A binder for this site on R-phycoerythrin subunit beta (cpeB), from Prochlorococcus marinus subsp. pastoris, faces a chemically mixed surface. Helices and an adjoining loop expose nonpolar side chains among charged and polar ones, and covering the first kind risks stripping water from the second.

The target sequence is: MTVSKSNQILSNDRDLENISNKNIEDIKEFINTANSRLDAIDSITNNSHAIAADAVTAMICENQDSVNTKISLDTTNKMSVCLRDGEIILRIVSYLLISDDESVLSKNCLKDLKNTYLALGVPLKNAIRVFELMRDATISDLKSTVNSMKGEKEFLSDLISNTEFQFERIINLLR

The starting binder is a 119-residue nanobody: QLQLVESGGGLVQPGGSLRLSCEASGFTFSSYTMGWYRQAPGKQRELVAFISTGGSTHYADSVKGRFTISRDNAKNTVYLQMNSLRPEDTAIYYCATYTWEGYTLFDYWGKGTPVTVSS

Co-folded model of the target and the binder:
């Protein structure tokens, strides 16, 4: 948690000599890590359509009957809702990874997501599967982005864990 | 206009290998989920494998561990490496692609390439 590290640095500043070179280097490392972390999170937003579209297409293909390889208009219309919502959810996850402000989940009416899908005839099992696939693709995107970076990469494990946590909260709205 | 051309089919002995290729033209290849389907004589067309735009793969249970789907976006080509071929793999193999244009999903199909596995 970047907030915890910031508070830890500030709590160590009891006199002028403790503010000096050691605390400055800790602050520089905190800033470099925060910038790299933000760049990784920004990749999720930039790739949001591709991540969501891949997840919906993969779910559709996993559920194709061997007898019926043609994707019906009804399936496309129902799953286009999941695509649109998936893009929104990826932006919400990105925000949560930056801020930890849980109020966005209430404000954006995600609590009504289950009832909305039931009313539209979107099978909840399929929607859950799409969001699981999006979670996995998001983690893959984070790994790829961070592994291409130079410098400290210790934040990747925490970023993955937080991503899994946020997606699990959103998926539980459909359970 | 998007076109898909399959190649690499032929006659092979059981236990042999073939590599199918599907070259796409007319649109940017990296924007498409690509799939391989097959249709044996007297049977309905079935999914063999697909690969997403992000590179995630899926296989039918009957081919898992023996077939590998891959893509080369620089060549606008998707491949199906078929190993340990069996007579029941005999079919016409079709390349298909899926793309979202806005919130509408489109699918496009090639003409197929025949694969025969026999002694």
């Amino acid at each position: 948690m970047t907030v915890s590290k910031s508070n830890q640095i500030l709590s160590n500043d009891r006199d002028l000599e403790n503010i000096s070179n050691k605390n400055i280097e800790d602050i520089k490392e905190f800033i470099n890590t925060a910038n790299s972390r933000l760049d990784a999170i920004d990749s999720i937003t930039n790739n949001s359509h591709a991540i969501a579209a891949d997840a919906v297409t993969a779910m559709i293909c996993e559920n194709q009957d061997s007898v019926n390889t043609k994707i019906s208009l009804d399936t496309t219309n129902k799953m286009s809702v999941c695509l649109r919502d998936g893009e929104i959810i990826l932006r919400i996850v990105s925000y949560l990874l930056i801020s930890d402000d849980e109020s966005v989940l209430s404000k954006n009416c995600l609590k009504d997501l289950k009832n909305t899908y039931l009313a539209l005839g979107v099978p909840l099992k399929n929607a859950i599967r799409v969001f699981e696939l999006m979670r996995d693709a998001t983690i893959s995107d984070l790994k790829s982005t961070v592994n291409s970076m130079k410098g400290e990469k210790e934040f990747l494990s925490d970023l993955i864990s937080n991503t899994e946590f946020q997606f699990e909260r959103i998926i539980n709205l459909l359970r | 206009q998007l076109q898909l051309v399959e190649s690499g089919g032929g006659l092979v002995q059981p236990g042999g290998s073939l590599r199918l290729s599907c070259e796409a033209s007319g649109f940017t290849f990296s924007s498409y989920t690509m799939g391989w389907y097959r249709q044996a004589p007297g049977k309905q067309r079935e999914l063999v494998a697909f690969i997403s735009t992000g590179g995630s793969t899926h296989y039918a249970d009957s081919v898992k561990g023996r077939f590998t789907i891959s893509r080369d976006n620089a060549k606008n080509t998707v491949y199906l490496q078929m190993n340990s071929l069996r007579p029941e793999d005999t079919a016409i193999y079709y390349c298909a692609t899926y793309t979202w244009e806005g919130y509408t999903l489109f699918d496009y199909w090639g003409k197929g390439t025949p694969v025969t596995v026999s002694s």

Numbering runs sequentially along each chain and follows no antibody scheme. Every structure and outcome here is computed, and none is measured.

At the outset, Trp100 and Tyr103 of the binder's CDR3 lie against the target helices around Leu83, CDR2 covers the stretch from target Asp54 to Glu62, and framework residues meet the target loop. Each variant is built on the best design so far, the template, and judged against it.

The model says Phe50Met+His58Asn greatly weakens the interface. In the template, Phe50 rests on target Ala58 and Cys61, and His58 on target Glu62. The variant cannot be placed reliably, so its contacts cannot be interpreted. Trading a flat ring for a flexible chain may remove support, but the two mutations cannot be separated here. Both are dropped.

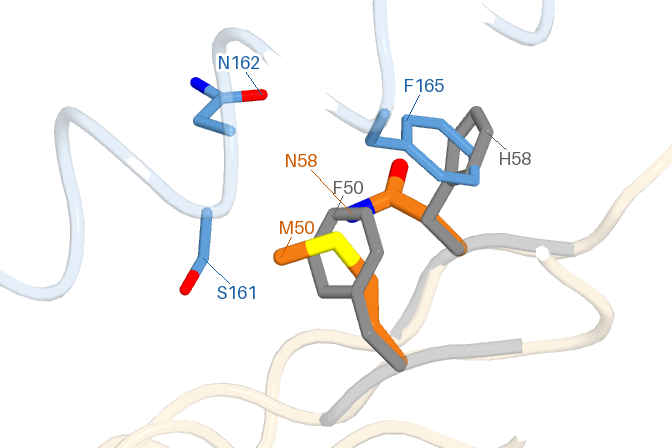
Phe50Met+His58Asn, with the old binder laid onto the new pose, old side chains in gray, new ones in orange, and target Ser161, Asn162 and Phe165 in blue. Here and below, any dashes link polar atoms that lie close in one sampled model; the discussion ignores those that don't recur across predictions.

Applied to this binder, Phe50Val+Tyr103Trp is predicted to be about neutral for binding. Val50 keeps target Cys61 and touches Glu62 in place of Ala58, while binder Thr33 picks up target Ala58 and Cys61, perhaps compensating for the smaller side chain. Trp103 stays on target Leu83 and Arg84 and adds Ser80, but lacks the tyrosine's hydrogen bond to Glu87. The template stays.

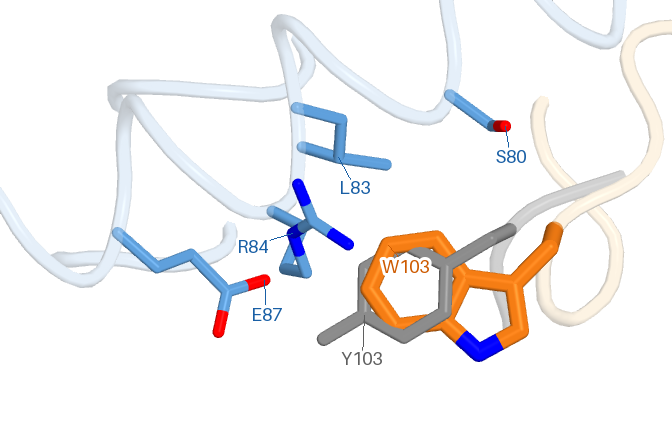
Tyr103Trp beside target Ser80, Leu83, Arg84 and Glu87.

The modelled interface after His58Asn+Tyr98His is plausibly as stable as before. Asn58 only grazes target Glu62, and the smaller ring at CDR3 position 98 contacts target Val67 instead of Ile71. Neither mutation is kept, but the tolerance of Asn58 here points to Met50 as the likelier cause of the first variant's loss.

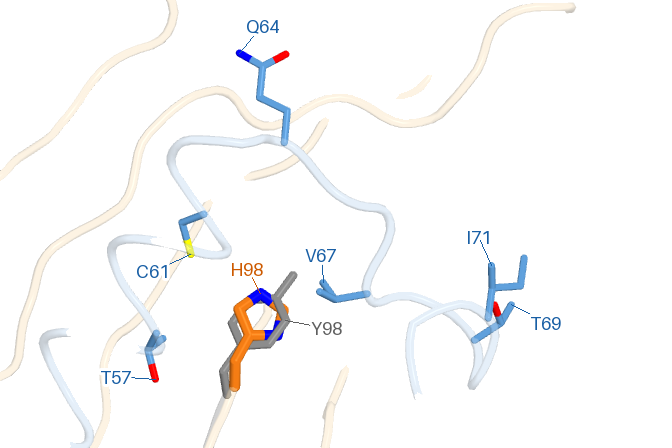
Tyr98His among target Thr57, Cys61, Gln64, Val67, Thr69 and Ile71.

In the model, Phe27Ser+Ser52Thr+Thr97Ala strengthens the interface greatly, and this variant becomes the template. Ser52 simply lay against target Asp54, whereas Thr52 also hydrogen-bonds to it, possibly because the branched side chain holds its hydroxyl in place. Elsewhere, binder Leu105 gains target Ile60, and binder Asp107 gains target Ile71. Positions 27 and 97 have no steady target contact before or after. They could influence how the binder's loops sit, so the credit belongs to the set.

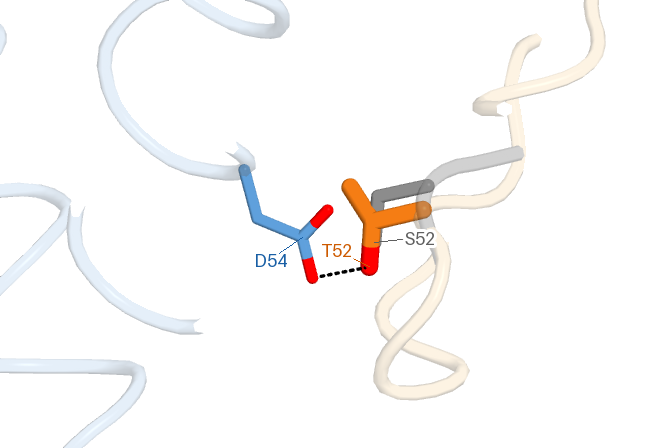
Ser52Thr next to target Asp54.

On this template, Phe50Val+Thr52Lys+Leu105Met is predicted to be strongly detrimental to binding. Lysine might seem a natural partner for target Asp54, but Lys52 leaves it for Ala58, and the backbone hydrogen bonds from binder Thr53 and Gly54 to that aspartate disappear. Val50 retains target Cys61 but loses Ala58 and Glu62, while Met105 adds target Thr57 to the leucine's contacts. Since valine was tolerated earlier, disruption around Asp54 is the more likely explanation. Nothing is carried forward.

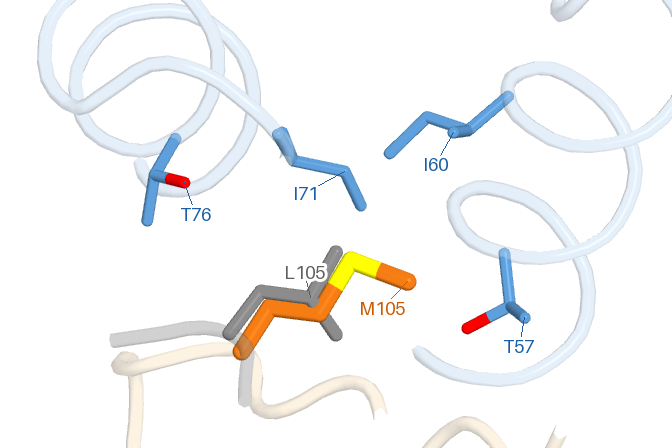
Leu105Met with target Thr57, Ile60, Ile71 and Thr76.

After Ser27Phe+Thr52Ser+His58Asn, the computed interface is plausibly a little less stable, so the template stands. Ser52 touches target Asp54 without the threonine's hydrogen bond, and Asn58, like the histidine, hardly reaches target Glu62. Undoing two of the three adopted mutations costs little, which hints that the remaining one, Ala97, contributes in a way that direct contacts do not explain.

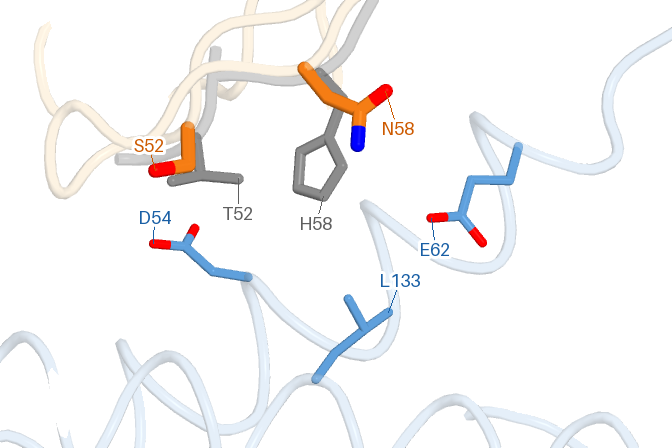
Thr52Ser+His58Asn with target Asp54, Glu62 and Leu133.

The model has Gly35Ala+Ser56Leu+His58Asn+Thr104Glu+Tyr108His strengthening the interface slightly, and all five enter the template. Leu56 reaches target Asp136, where serine made no steady contact, and Asn58 now hydrogen-bonds to target Glu62. Ala35 brushes target Cys61, while binder Tyr37 bonds to that cysteine's backbone and binder Leu47 settles on target Cys61 and Glu62. Position 104 still only skims target Thr76, and position 108 stays out of contact. Broader coverage of the helices may account for the small gain.

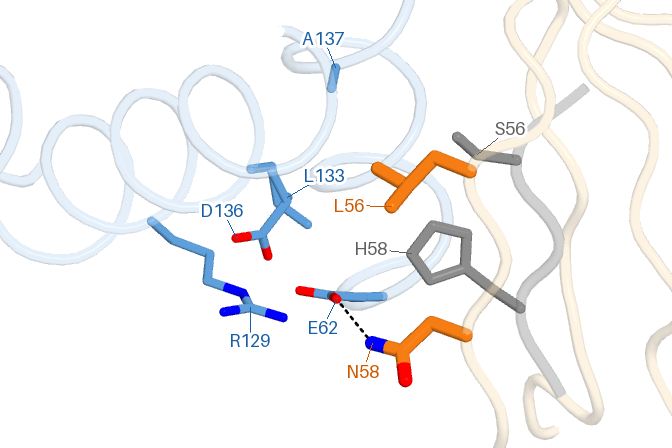
His58Asn+Ser56Leu with target Glu62, Arg129, Leu133, Asp136 and Ala137.

Thr53Lys+Tyr98Asn+Asp107Thr is predicted to be very detrimental to binding and is discarded. Thr53 held target Asp54 through both backbone and side chain, whereas Lys53 scarcely meets it. Tyr98 spanned target Thr57, Cys61 and Ile71 and bonded to Gln64, but the short Asn98 keeps only Thr57. Thr107 trades target Ile71 for hydrogen bonds to Gln64 and the Thr69 backbone, apparently too little compensation. Again, a lysine near Asp54 fails to reproduce the hydrogen bonding of a compact threonine.

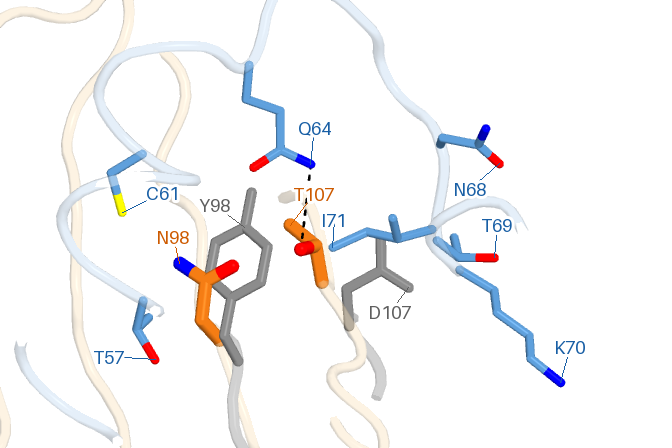
Tyr98Asn+Asp107Thr with target Thr57, Cys61, Gln64 and the loop from Asn68 to Ile71.

With Ser31Gln+Asp107Glu, the predicted interface is about as stable as before. Position 31 makes no steady contact in either form. Asp107 touched target Ile71, and the longer glutamate also lies along Lys70 and hydrogen-bonds to the Ile71 backbone. Binder Trp109, however, loses its bond to the backbone of target Thr69, which may cancel the gain. The template is unchanged.

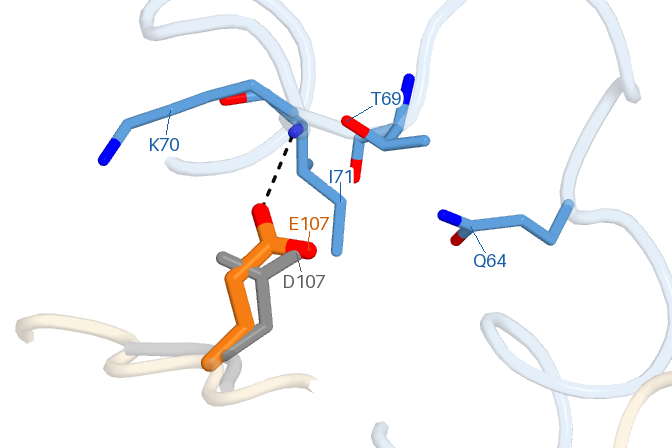
Asp107Glu beside target Gln64, Thr69, Lys70 and Ile71.

The model says Phe50Trp+Glu101His+Glu104Gln+Asp107Glu strengthens the interface, making this the new template. Trp50 keeps the phenylalanine's contacts with target Ala58, Cys61 and Glu62, extends to Leu133 and hydrogen-bonds to Glu62. An indole suits such a patch, offering a broad nonpolar face and an NH for the neighbouring acid. Glu107 again engages target Lys70 and Ile71, position 101 has no steady contact, and position 104 remains marginal. Trp50 is the likeliest contributor, though it is not isolated, and the gain comes despite binder Thr52 losing its bond to target Asp54.

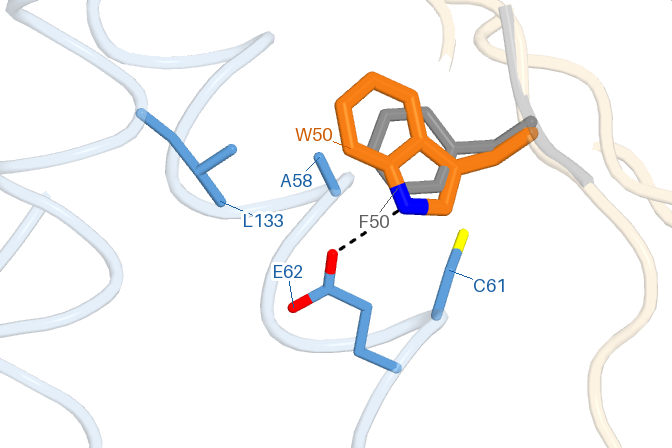
Phe50Trp against target Ala58, Cys61, Glu62 and Leu133.

Applied to this template, Thr52Val+His101Glu+Gln104Glu is expected to be neutral for binding and is not adopted. Valine has threonine's shape without the hydroxyl and sits on target Asp54 in the same way, suggesting that the hydroxyl is dispensable in this setting. Neither glutamate has a steady target contact, so their harmless return argues against positions 101 and 104 as the source of the preceding gain.

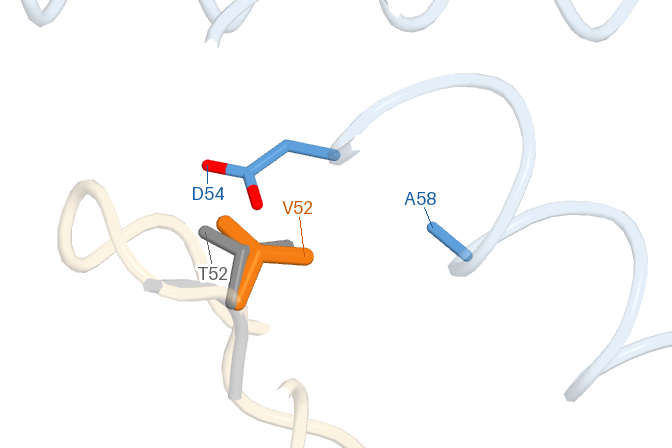
Thr52Val near target Asp54 and Ala58.

The modelled interface after Gly54Arg+His101Arg+Gln104Glu is plausibly just as stable, and the template remains. Arg54 preserves the glycine's backbone bond to target Asp54, reaches Asn47 and Ala50, and forms a salt bridge with Asp141. Arg101 and Glu104 make no steady contact, and binder Trp50 loses target Cys61. The salt bridge may repay little more than the cost of desolvating and ordering a long, charged side chain.

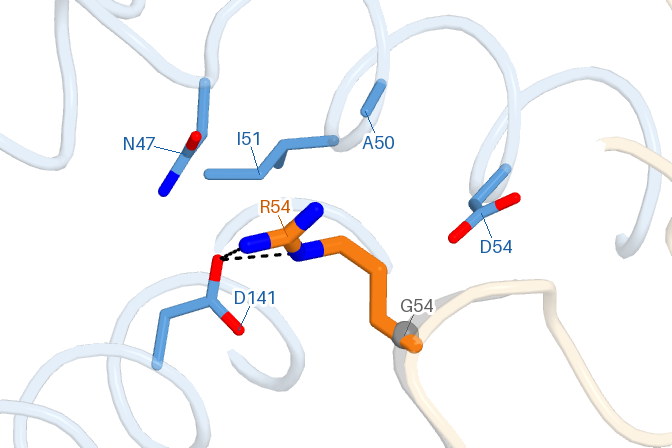
Gly54Arg with target Asn47, Ala50, Ile51, Asp54 and Asp141.

According to the model, Thr33Asp+Tyr98Thr+Tyr103Trp weakens the interface severely, and it is set aside. In CDR1, Thr33 hydrogen-bonded to target Asp54, but Asp33 puts a like charge beside it, and binder Thr53 loses its backbone bond there. Thr98 keeps target Thr57 while giving up Cys61 and Ile71. Trp103 loses target Ser80, although this mutation was tolerated earlier. Charge repulsion and the missing ring at position 98 are therefore the main suspects.

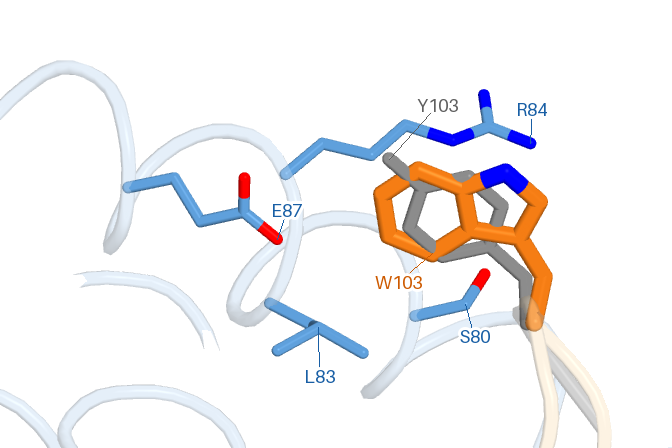
Tyr103Trp with target Ser80, Leu83, Arg84 and Glu87.

Trp50Phe+Tyr98Leu is predicted to be slightly detrimental to binding and is not kept. Phe50 gives up target Leu133 and the hydrogen bond to Glu62, and Leu98 holds target Thr57 but not Cys61 or Ile71. Asparagine and threonine lost the same packing at position 98 in variants that fared far worse. Either a nonpolar replacement is better tolerated, or their companion mutations did much of the damage.

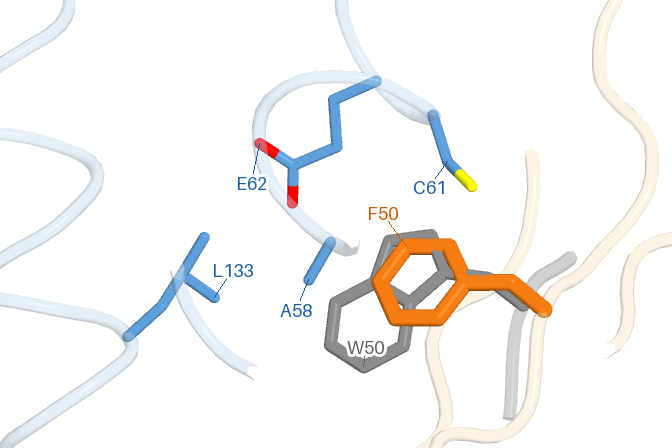
Trp50Phe against target Ala58, Cys61, Glu62 and Leu133.

The best design overall is the template established by the tenth variant, and it is predicted to bind far better than the starting nanobody. It carries Phe27Ser+Gly35Ala+Phe50Trp+Ser52Thr+Ser56Leu+His58Asn+Thr97Ala+Glu101His+Thr104Gln+Asp107Glu+Tyr108His, and its interface is modelled with confidence.

Its sequence is: QLQLVESGGGLVQPGGSLRLSCEASGSTFSSYTMAWYRQAPGKQRELVAWITTGGLTNYADSVKGRFTISRDNAKNTVYLQMNSLRPEDTAIYYCAAYTWHGYQLFEHWGKGTPVTVSS

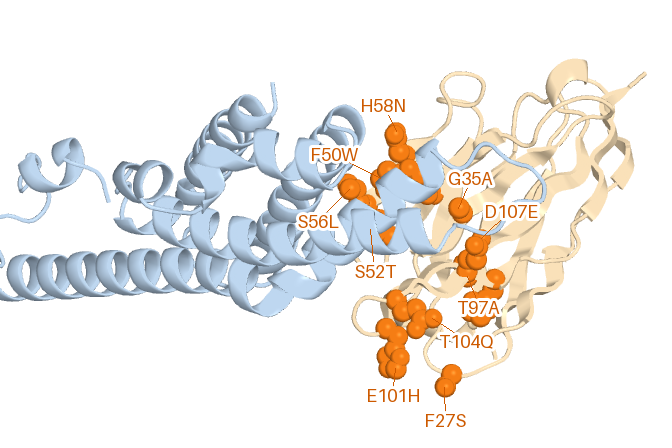
The whole final complex, with the target in pale blue, the binder in pale orange, and side chains that differ from the start as orange spheres.

The predictions favor a binder that lays aromatic side chains across this target's helices. Binder Trp50 covers the target patch around Cys61 and bonds to Glu62, while binder Tyr98 bridges target Thr57, Cys61 and Ile71. Binder Trp100, never varied, sits among target Ala53, Val56, Met79 and Leu83, and position 103 appears to accept tyrosine or tryptophan against target Leu83 and Arg84. Around these, binder Leu56 reaches target Asp136, binder Asn58 bonds to target Glu62, and binder Leu105 and Glu107 meet the target loop at Ile71. The small binder residues Ser27 and Ala97 are worth retaining because they arrived with the large predicted gain.

At target Asp54, the predictions favor compact, neutral partners: threonines at binder positions 33 and 53, a small branched residue at 52, and an undisturbed CDR2 backbone. They caution against lysine at 52 or 53, an acid at 33, methionine at 50 and short polar residues at 98, although each was tested only alongside other mutations. Changing the charge at binder positions 54, 101 and 104 brings no clear predicted benefit, even when a new salt bridge forms.